Target, a Rap1a immunity protein domain-containing protein from Methylophaga sp.: MIGYTVSLDKICLLSLLIMPLTANSASTYSGDSLHKIYLEMRYLYQIGIDIHQRYDFSDPAQISACTFEVGHNATRAKNLIGATNRIEYPDKKALIASAWAVYACSNCKGETSACDSIPEQLKQIRNVIKEQRQTSEKD

Starting binder, a 75-residue minibinder: QAFSISKFSSKLMKAGLAGAKIIVADNGGSGAKAILKELADYYSSAKKAGDSSDSSSFDKFMDLMMKLMKELESQ

Predicted complex (target, then binder):
């Protein structure tokens, strides 16, 4: 059984794995997980805009140099995609799509235009975090 | 609700497809490549039809994307 109760119909990847309920899970709430997703998405977005400014991706040698510098971040971006699939979020499909966009934006084989929608998605995530915090403080 | 999927669906679909192409090229078997083709074909059809107005196009695209995610995990 999954270690923390989430809406099972919304988290397909959890049906493939048994996640233990642990003290770490008990101390984590949805707001913290969303905040971690936000920070990771922002970091990878910053990598993406930086490499698209510095490298000419029509040049195979520059793609190779870019990949040598930042290619290790591919695992982080894949983990971000998985994290968005596991979390509760109002517009989950848009969140998942945003993580795929971040993967492409931060990848040297990706199109520069993959970065275009990410700032608005980061804004939406930040608004959800702010609303959760305001609801908590009101109590 | 001020938040609308359809407002950004074309940009998100294009970016999502770009990410899918990269991951499948690096890690995908024949099953993942078949789903990627289906995804790319759907995007092309939606783009030609002027997909910016249709949230059902984004939903269908994301169903294929989630199918791809599941396929990649099972490989």
């Amino acid at each position: 059984m999954i270690g923390y109760t989430v809406s099972l119909d919304k988290i397909c990847l959890l049906s493939l794995l048994i996640m233990p309920l642990t003290a770490n899970s008990a101390s984590t709430y949805s707001g913290d997980s969303l905040h971690k997703i936000y920070l990771e998405m922002r970091y990878l977005y910053q990598i993406g805009i930086d490499i698209h400014q510095r490298y000419d991706f029509s040049d195979p040698a520059q793609i190779s140099a870019c990949t040598f510098e930042v290619g290790h971040n591919a695992t982080r971006a894949k983990n971000l995609i998985g994290a968005t699939n596991r979390i509760e979020y109002p517009d989950k499909k848009a969140l998942i799509a945003s993580a795929w966009a971040v993967y492409a934006c931060s990848n040297c084989k990706g199109e520069t235009s993959a970065c275009d929608s990410i700032p608005e998605q980061l804004k939406q995530i930040r608004n959800v975090i702010k609303e959760q915090r305001q609801t908590s403080e009101k109590d | 609700q001020a938040f609308s999927i359809s407002k950004f669906s074309s940009k998100l679909m294009k970016a999502g497809l770009a990410g899918a192409k990269i991951i499948v090229a690096d890690n995908g078997g024949s099953g993942a490549k078949a789903i990627l083709k289906e995804l790319a074909d759907y995007y092309s059809s939606a783009k030609k039809a002027g997909d910016s107005s249709d949230s059902s196009s984004f939903d269908k695209f994301m169903d294929l994307m989630m199918k791809l995610m599941k396929e990649l995990e099972s490989q």

The site is mostly helical, with the target's W100 and Y103 beside a run of alanines, A94, A97, A101 and A104. Binder helix 1 lies along this surface and reaches the target's loop residue K109, while binder helix 3 covers the target's K93, I96 and W100. Every target residue named here is numbered above 75, so lower numbers always belong to the binder.

All structures and outcomes here are computed predictions, with no measured affinity behind them. Each trial edits the baseline, the best design so far, and is compared with it.

Trial 1. Does F3->A leave the binder's predicted affinity intact?

Result: Predicted affinity actually increases, and A3 joins the baseline. F3, near the start of helix 1, only grazes the target's D91, and alanine makes no lasting contact. Removing a large hydrophobic ring with little to do may help, but the contacts do not explain the gain.

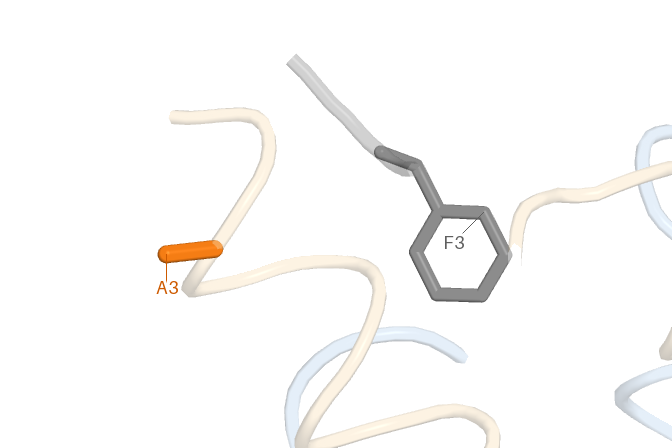
F3->A, with the old binder laid onto the new pose and no target residue near enough to draw; close-ups show old side chains in gray, new ones in orange and target residues in blue. These views use one predicted model apiece and draw its polar contacts as dashes; a bond that most other predictions lack is treated as absent in the text.

Trial 2. Should the L12->W/D59->S variant be considered a downgrade from the baseline?

Result: Yes, a large predicted downgrade. In helix 1, L12 rests against the target's A94, A97 and Q121; tryptophan keeps the alanines but exchanges Q121 for a hydrogen bond to S117. In helix 3, S59 replaces a salt bridge to the target's K93 with hydrogen bonds. The rigid indole may fit poorly or serine may be a weaker partner, and the trial cannot separate these.

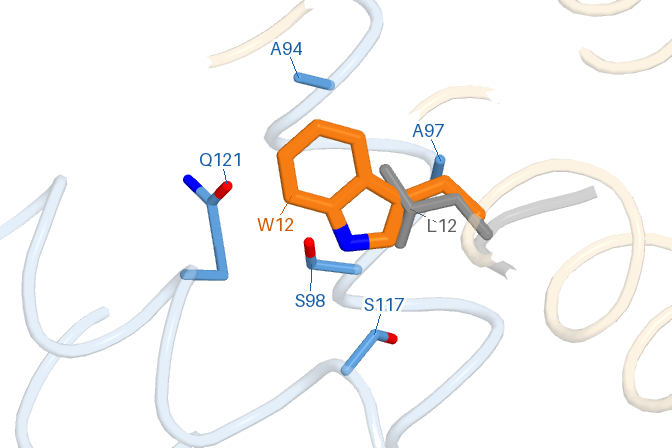
L12->W with the target's A94, A97, S98, S117 and Q121.

Trial 3. Any predicted binding penalty from K14->T/M62->Y?

Result: Yes, a heavy one. K14 only skims the target's E111 and S113, and threonine loses that touch. Y62 retains methionine's contacts with K93 and I96 but loses A97. Elsewhere, the N27 hydrogen bond to K78 and the D63 salt bridge to K93 disappear, although L68 reaches W100. This suggests that the binder sits differently, for which either edit could be responsible.

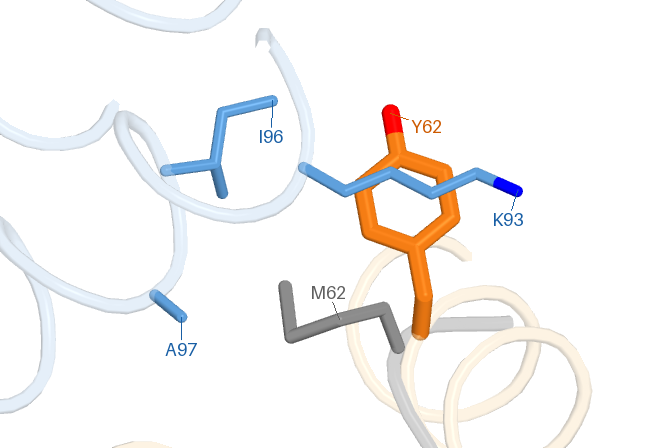
M62->Y with the target's K93, I96 and A97.

Trial 4. Does A15->F/F58->L weaken predicted binding?

Result: Yes, severely, and the binder can no longer be placed reliably. In the baseline, A15 nestles against the target's A101 and A114, while F58 covers K93, A94 and A97. A phenyl ring probably cannot fit where alanines meet so closely, though shrinking position 58 may also remove useful packing.

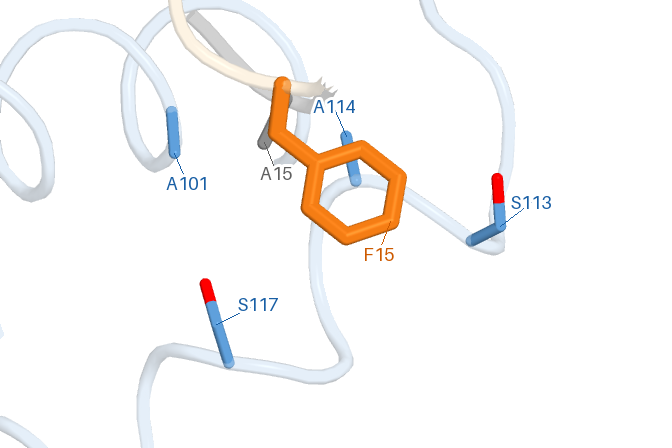
A15->F with the target's A101, S113, A114 and S117.

Trial 5. Is predicted affinity intact after A15->E/G16->Y?

Result: No, it drops sharply, and the modelled pose is too uncertain to give new contacts. Glutamate puts a charge where A15 meets the target's A101 and A114, and tyrosine adds a ring where G16 just brushes W100. Either could prevent helix 1 from lying close to the target.

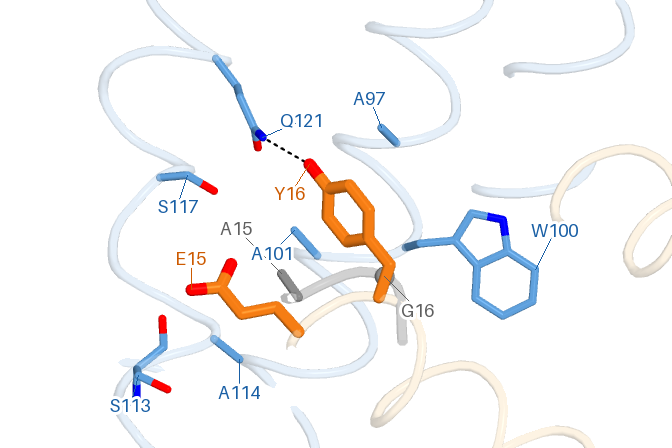
A15->E/G16->Y with target residues including A97, W100, A101 and A114.

Trial 6. Is the D59->E variant a step down from the baseline?

Result: No, it is predicted to be essentially a lateral move, and D59 stays. The longer acid preserves the salt bridge to the target's K93, whose flexible side chain can presumably accommodate either length. M69 also picks up a contact with I96, to no evident benefit.

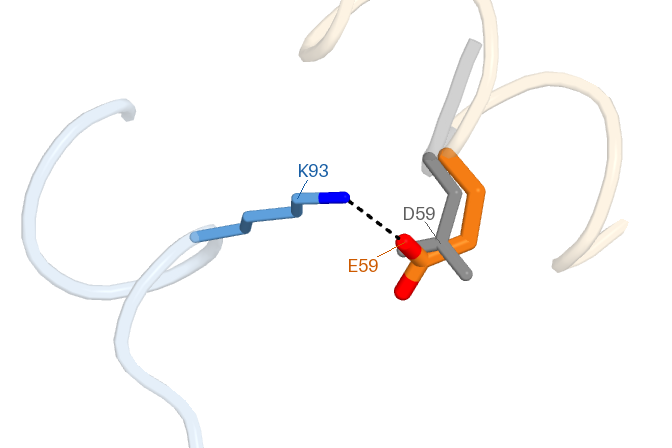
D59->E with the target's K93.

Trial 7. Does A18->E/G19->A carry a binding penalty?

Result: None is predicted; it brings a bonus, and both edits enter the baseline. The original helix 1 residues make only glancing contact. E18 now lies against the target's A104, G110 and E111 and hydrogen-bonds to the E111 backbone, despite the nearby like charge. A19 settles against W100, Y103 and A104.

The added methyl plausibly fills a small gap, and alanine also favors a helix more than glycine does, but neither edit is tested alone. Nearby, F8 gains contact with S117 and K11 with D116 and S117, while I23 and N27 lose their hold on K78.

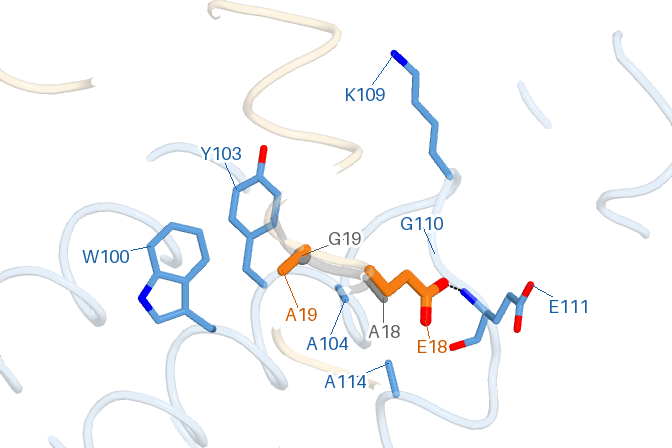
A18->E/G19->A with target residues including W100, Y103, A104, G110 and E111.

Trial 8. Does F58->Y/D59->L weaken binding in the prediction?

Result: Yes, greatly, leaving no dependable pose. Tyrosine adds a hydroxyl to the ring that lies over the target's K93, A94 and A97, and leucine removes an acidic partner of K93. The hydroxyl may lack room, or the lysine may be poorly served by a nonpolar neighbor; the cause remains open.

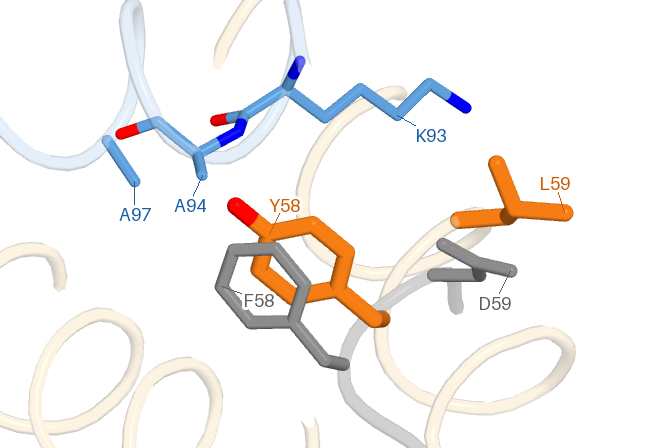
F58->Y/D59->L with the target's K93, A94 and A97.

Trial 9. Does A15->L preserve the binder's predicted affinity?

Result: No, it falls steeply. Leucine still touches the target's A114 but loses A101, and F8 comes away from S117, E120 and Q121. New contacts from I23 to K78, D59 to K93 and L68 to W100 do not compensate. This single edit suggests that extra bulk at position 15 levers helix 1 out of place, which also fits the phenylalanine and glutamate variants.

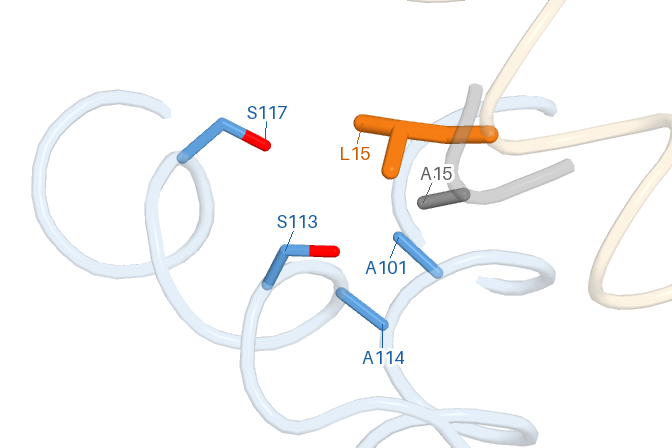
A15->L with the target's A101, S113, A114 and S117.

Trial 10. Should we count A19->Q/N27->M as a downgrade?

Result: Yes, a major one by prediction, with no trustworthy placement of the binder. A19 fits among the target's W100, Y103 and A104, whereas N27 has only a marginal contact with K78. A long polar side chain in that snug space is the likelier problem, though the methionine cannot be cleared.

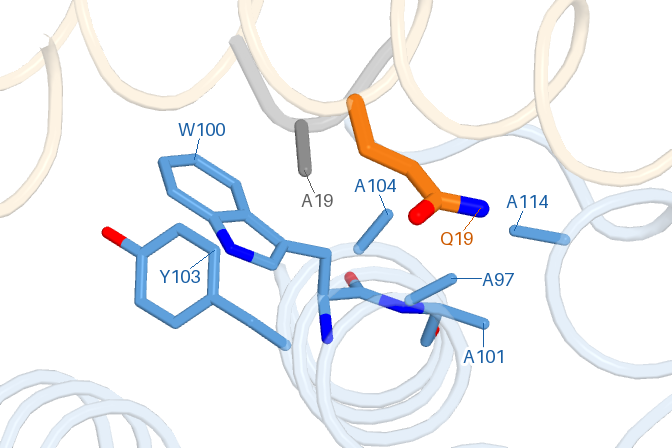
A19->Q with target residues including W100, Y103 and A104.

Trial 11. Any cost to predicted binding from F8->P/L72->K?

Result: Yes, a clear penalty. F8 lies against the target's S117, E120 and Q121, and proline keeps none of these contacts. Position 72 stays off the target with either residue. K11 also loses D116, while L12 trades A94 and S98 for Q121. Proline probably both removes a packing surface and disturbs helix 1, although K72 might affect the binder's own fold.

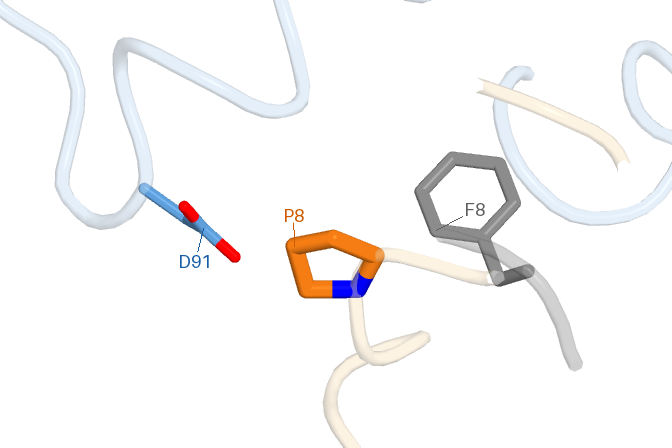
F8->P with the target's D91, the old binder laid onto the new pose.

Trial 12. Is binding predicted to weaken with D26->M/D59->R?

Result: Yes, by a wide margin. M26 gives up the salt bridge to the target's K109, and R59 merely rests against K93, placing a positive charge where an acid used to pair with it. The contacts of I22 with K109 and K11 with D116 also vanish. Losing charge pairing at both lysines is a plausible cause, with each edit's share unknown.

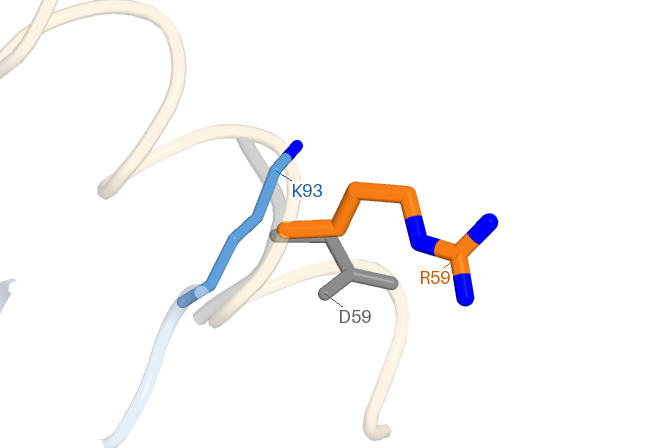
D59->R with the target's K93.

Trial 13. Does D26->E leave predicted affinity intact?

Result: Yes, it is about unchanged, and the baseline keeps D26. Glutamate forms the same salt bridge to the target's loop residue K109, so the exact length of the acid seems unimportant.

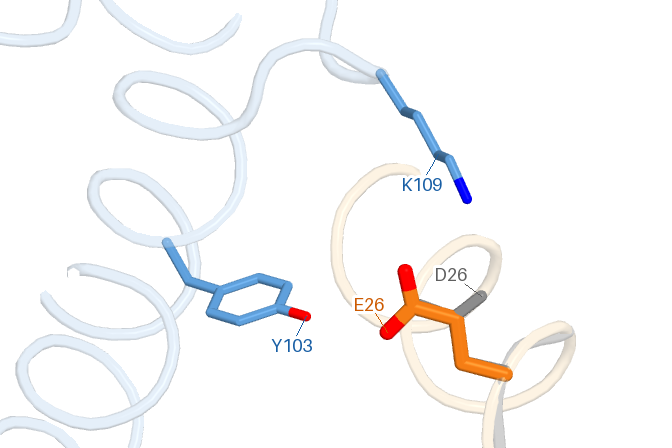
D26->E with the target's Y103 and K109, the old binder laid onto the new pose.

Trial 14. Would the L12->M/E18->T variant be a downgrade?

Result: No, the prediction is roughly level, and neither edit is kept. M12 retains the target's A97, S98 and S117 and exchanges A94 for A101 and Q121, as a flexible chain of similar size might. T18 touches only A104, losing both the backbone hydrogen bond and the like-charge encounter at E111. K14 now forms a salt bridge with E111, while K11 leaves S117. These gains and losses may cancel.

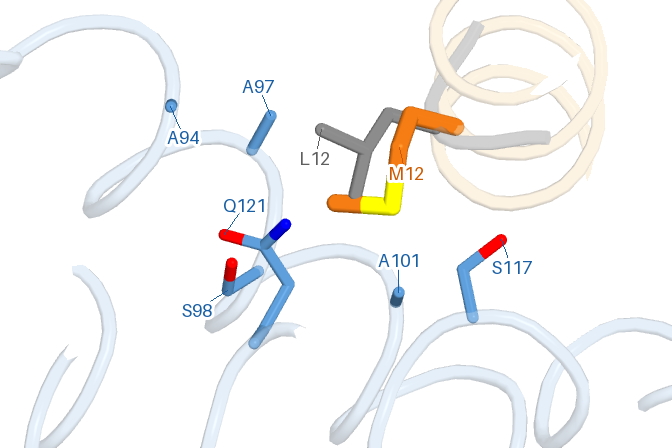
L12->M with the target's A94, A97, S98, A101, S117 and Q121.

Trial 15. Is there a binding penalty for D63->E/M69->W?

Result: No, a bonus is predicted, and the baseline takes both helix 3 edits. E63 maintains the salt bridge to the target's K93. W69 keeps methionine's contacts with I81, N85 and W100 and extends to K78 and G82, while M66 gains K93 and L68 gains W100. A broad indole suits the shallow surface around a helical glycine, making it the likelier contributor, though it is not tested apart from E63.

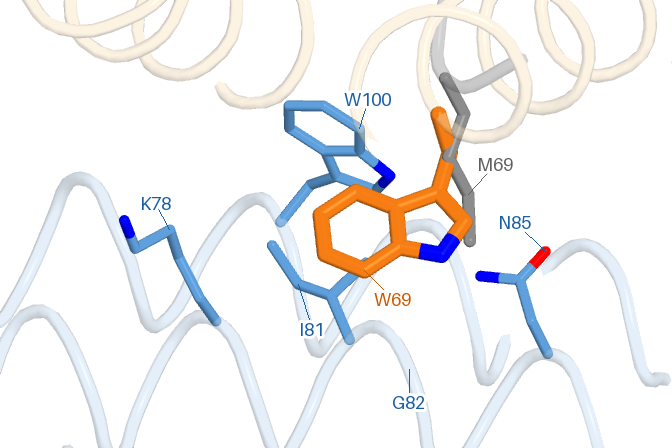
M69->W with the target's K78, I81, G82, N85 and W100.

Trial 16. Does F8->H/M62->W weaken binding?

Result: No, predicted binding looks unaffected, and the baseline stands. H8 keeps the ring contacts with the target's S117 and E120 and adds a hydrogen bond to S117. W62 holds K93, I96 and A97 and also reaches W100. I5 gains A94 and L12 gains Q121, but E18 loses A104, F58 loses A97 and L68 loses W100. Since tryptophan is accommodated here, size at position 62 alone is unlikely to explain trial 3.

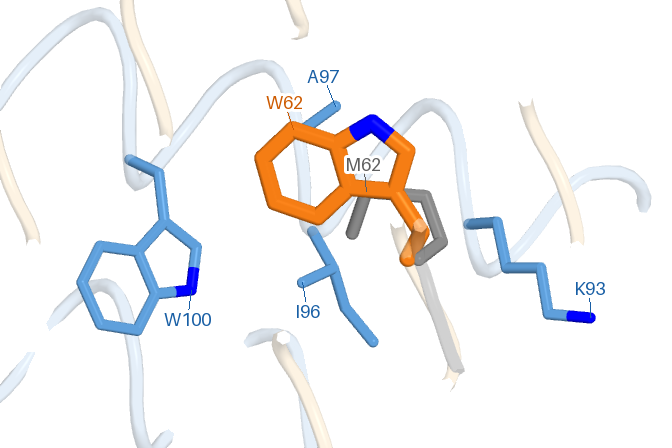
M62->W with the target's K93, I96, A97 and W100.

Trial 17. Does the binder keep its predicted affinity with F8->Y/L12->E?

Result: Yes, approximately, and the edits are not carried forward. Y8 stays against the target's E120 but leaves S117. E12 gives up leucine's contacts with A94, A97, S98 and S117 and instead touches and hydrogen-bonds to Q121, while L68 loses W100. The polar rim of the site may offer glutamate enough to offset the lost packing.

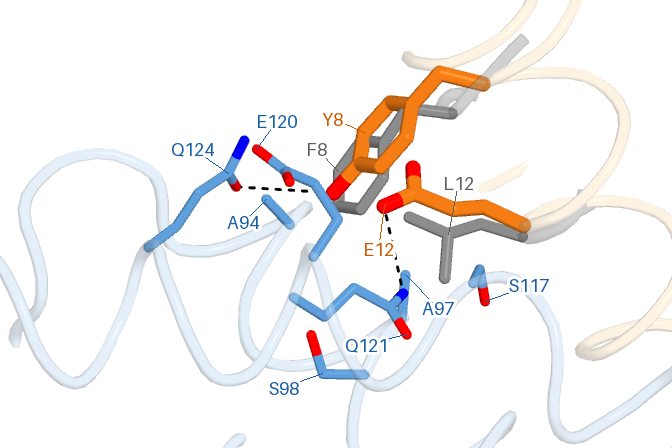
F8->Y/L12->E with target residues including A94, A97, S117, E120 and Q121.

Trial 18. Should the D59->Q variant be considered a downgrade from the baseline?

Result: No, it is a lateral move in the prediction, and D59 remains. Glutamine replaces the salt bridge to the target's K93 with a hydrogen bond. A negative charge at 59 therefore seems dispensable in this baseline, perhaps because E63 also pairs with that lysine.

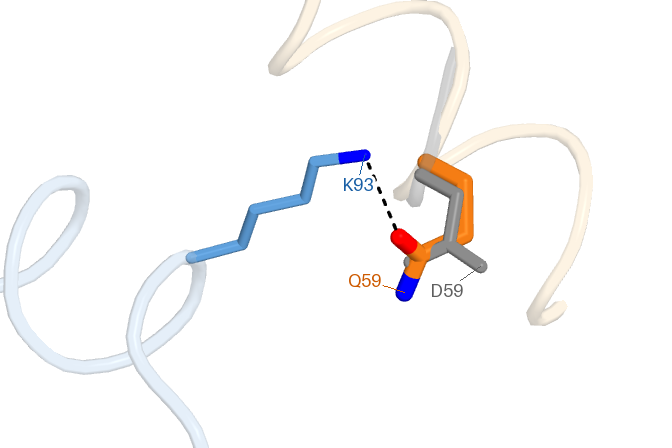
D59->Q with the target's K93.

The best design overall comes from trial 15 and carries F3->A/A18->E/G19->A/D63->E/M69->W. It is predicted to be far better than the start, with a confidently modelled interface.

Final binder: QAASISKFSSKLMKAGLEAAKIIVADNGGSGAKAILKELADYYSSAKKAGDSSDSSSFDKFMELMMKLWKELESQ

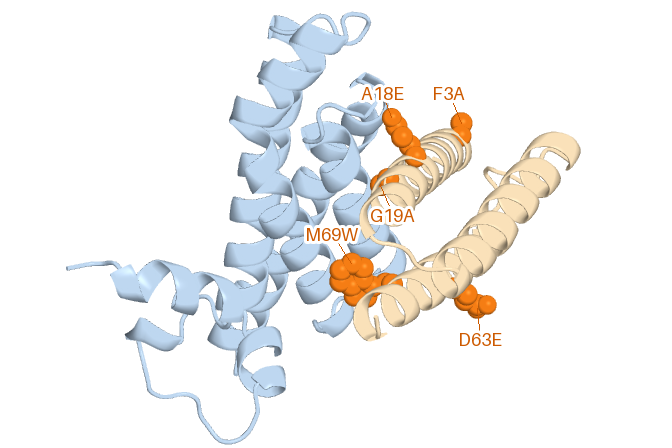
The final complex, with the target in pale blue, the binder in pale orange and the side chains that differ from the start as orange spheres.

What does this target want from a binder? The predictions favor small residues where helix 1 runs closest: alanine at 15 against the target's A101 and A114, and alanine at 19 against W100, Y103 and A104. Larger hydrophobic residues surround them, with I22 and I23 against Y103, F58 and M62 over K93 and A97, and M65, L68 and W69 around W100. The favored design uses that broad tryptophan to cover the target's K78, I81, G82 and N85 as well.

The edges allow more choice. Position 8 accepts phenylalanine, histidine or tyrosine, and position 12 leucine, methionine or glutamate, at least in the combinations tried. The predictions favor an acid of either length at 26 for the target's K109, and an acid at 63 with an acid or glutamine at 59 for K93.

Above all, they argue against added bulk at 15. On the less certain evidence of paired edits, they also disfavor large side chains at 16 and 19, proline at 8, tryptophan at 12, replacing F58, and a nonpolar or positive residue at 59 facing the target's K93.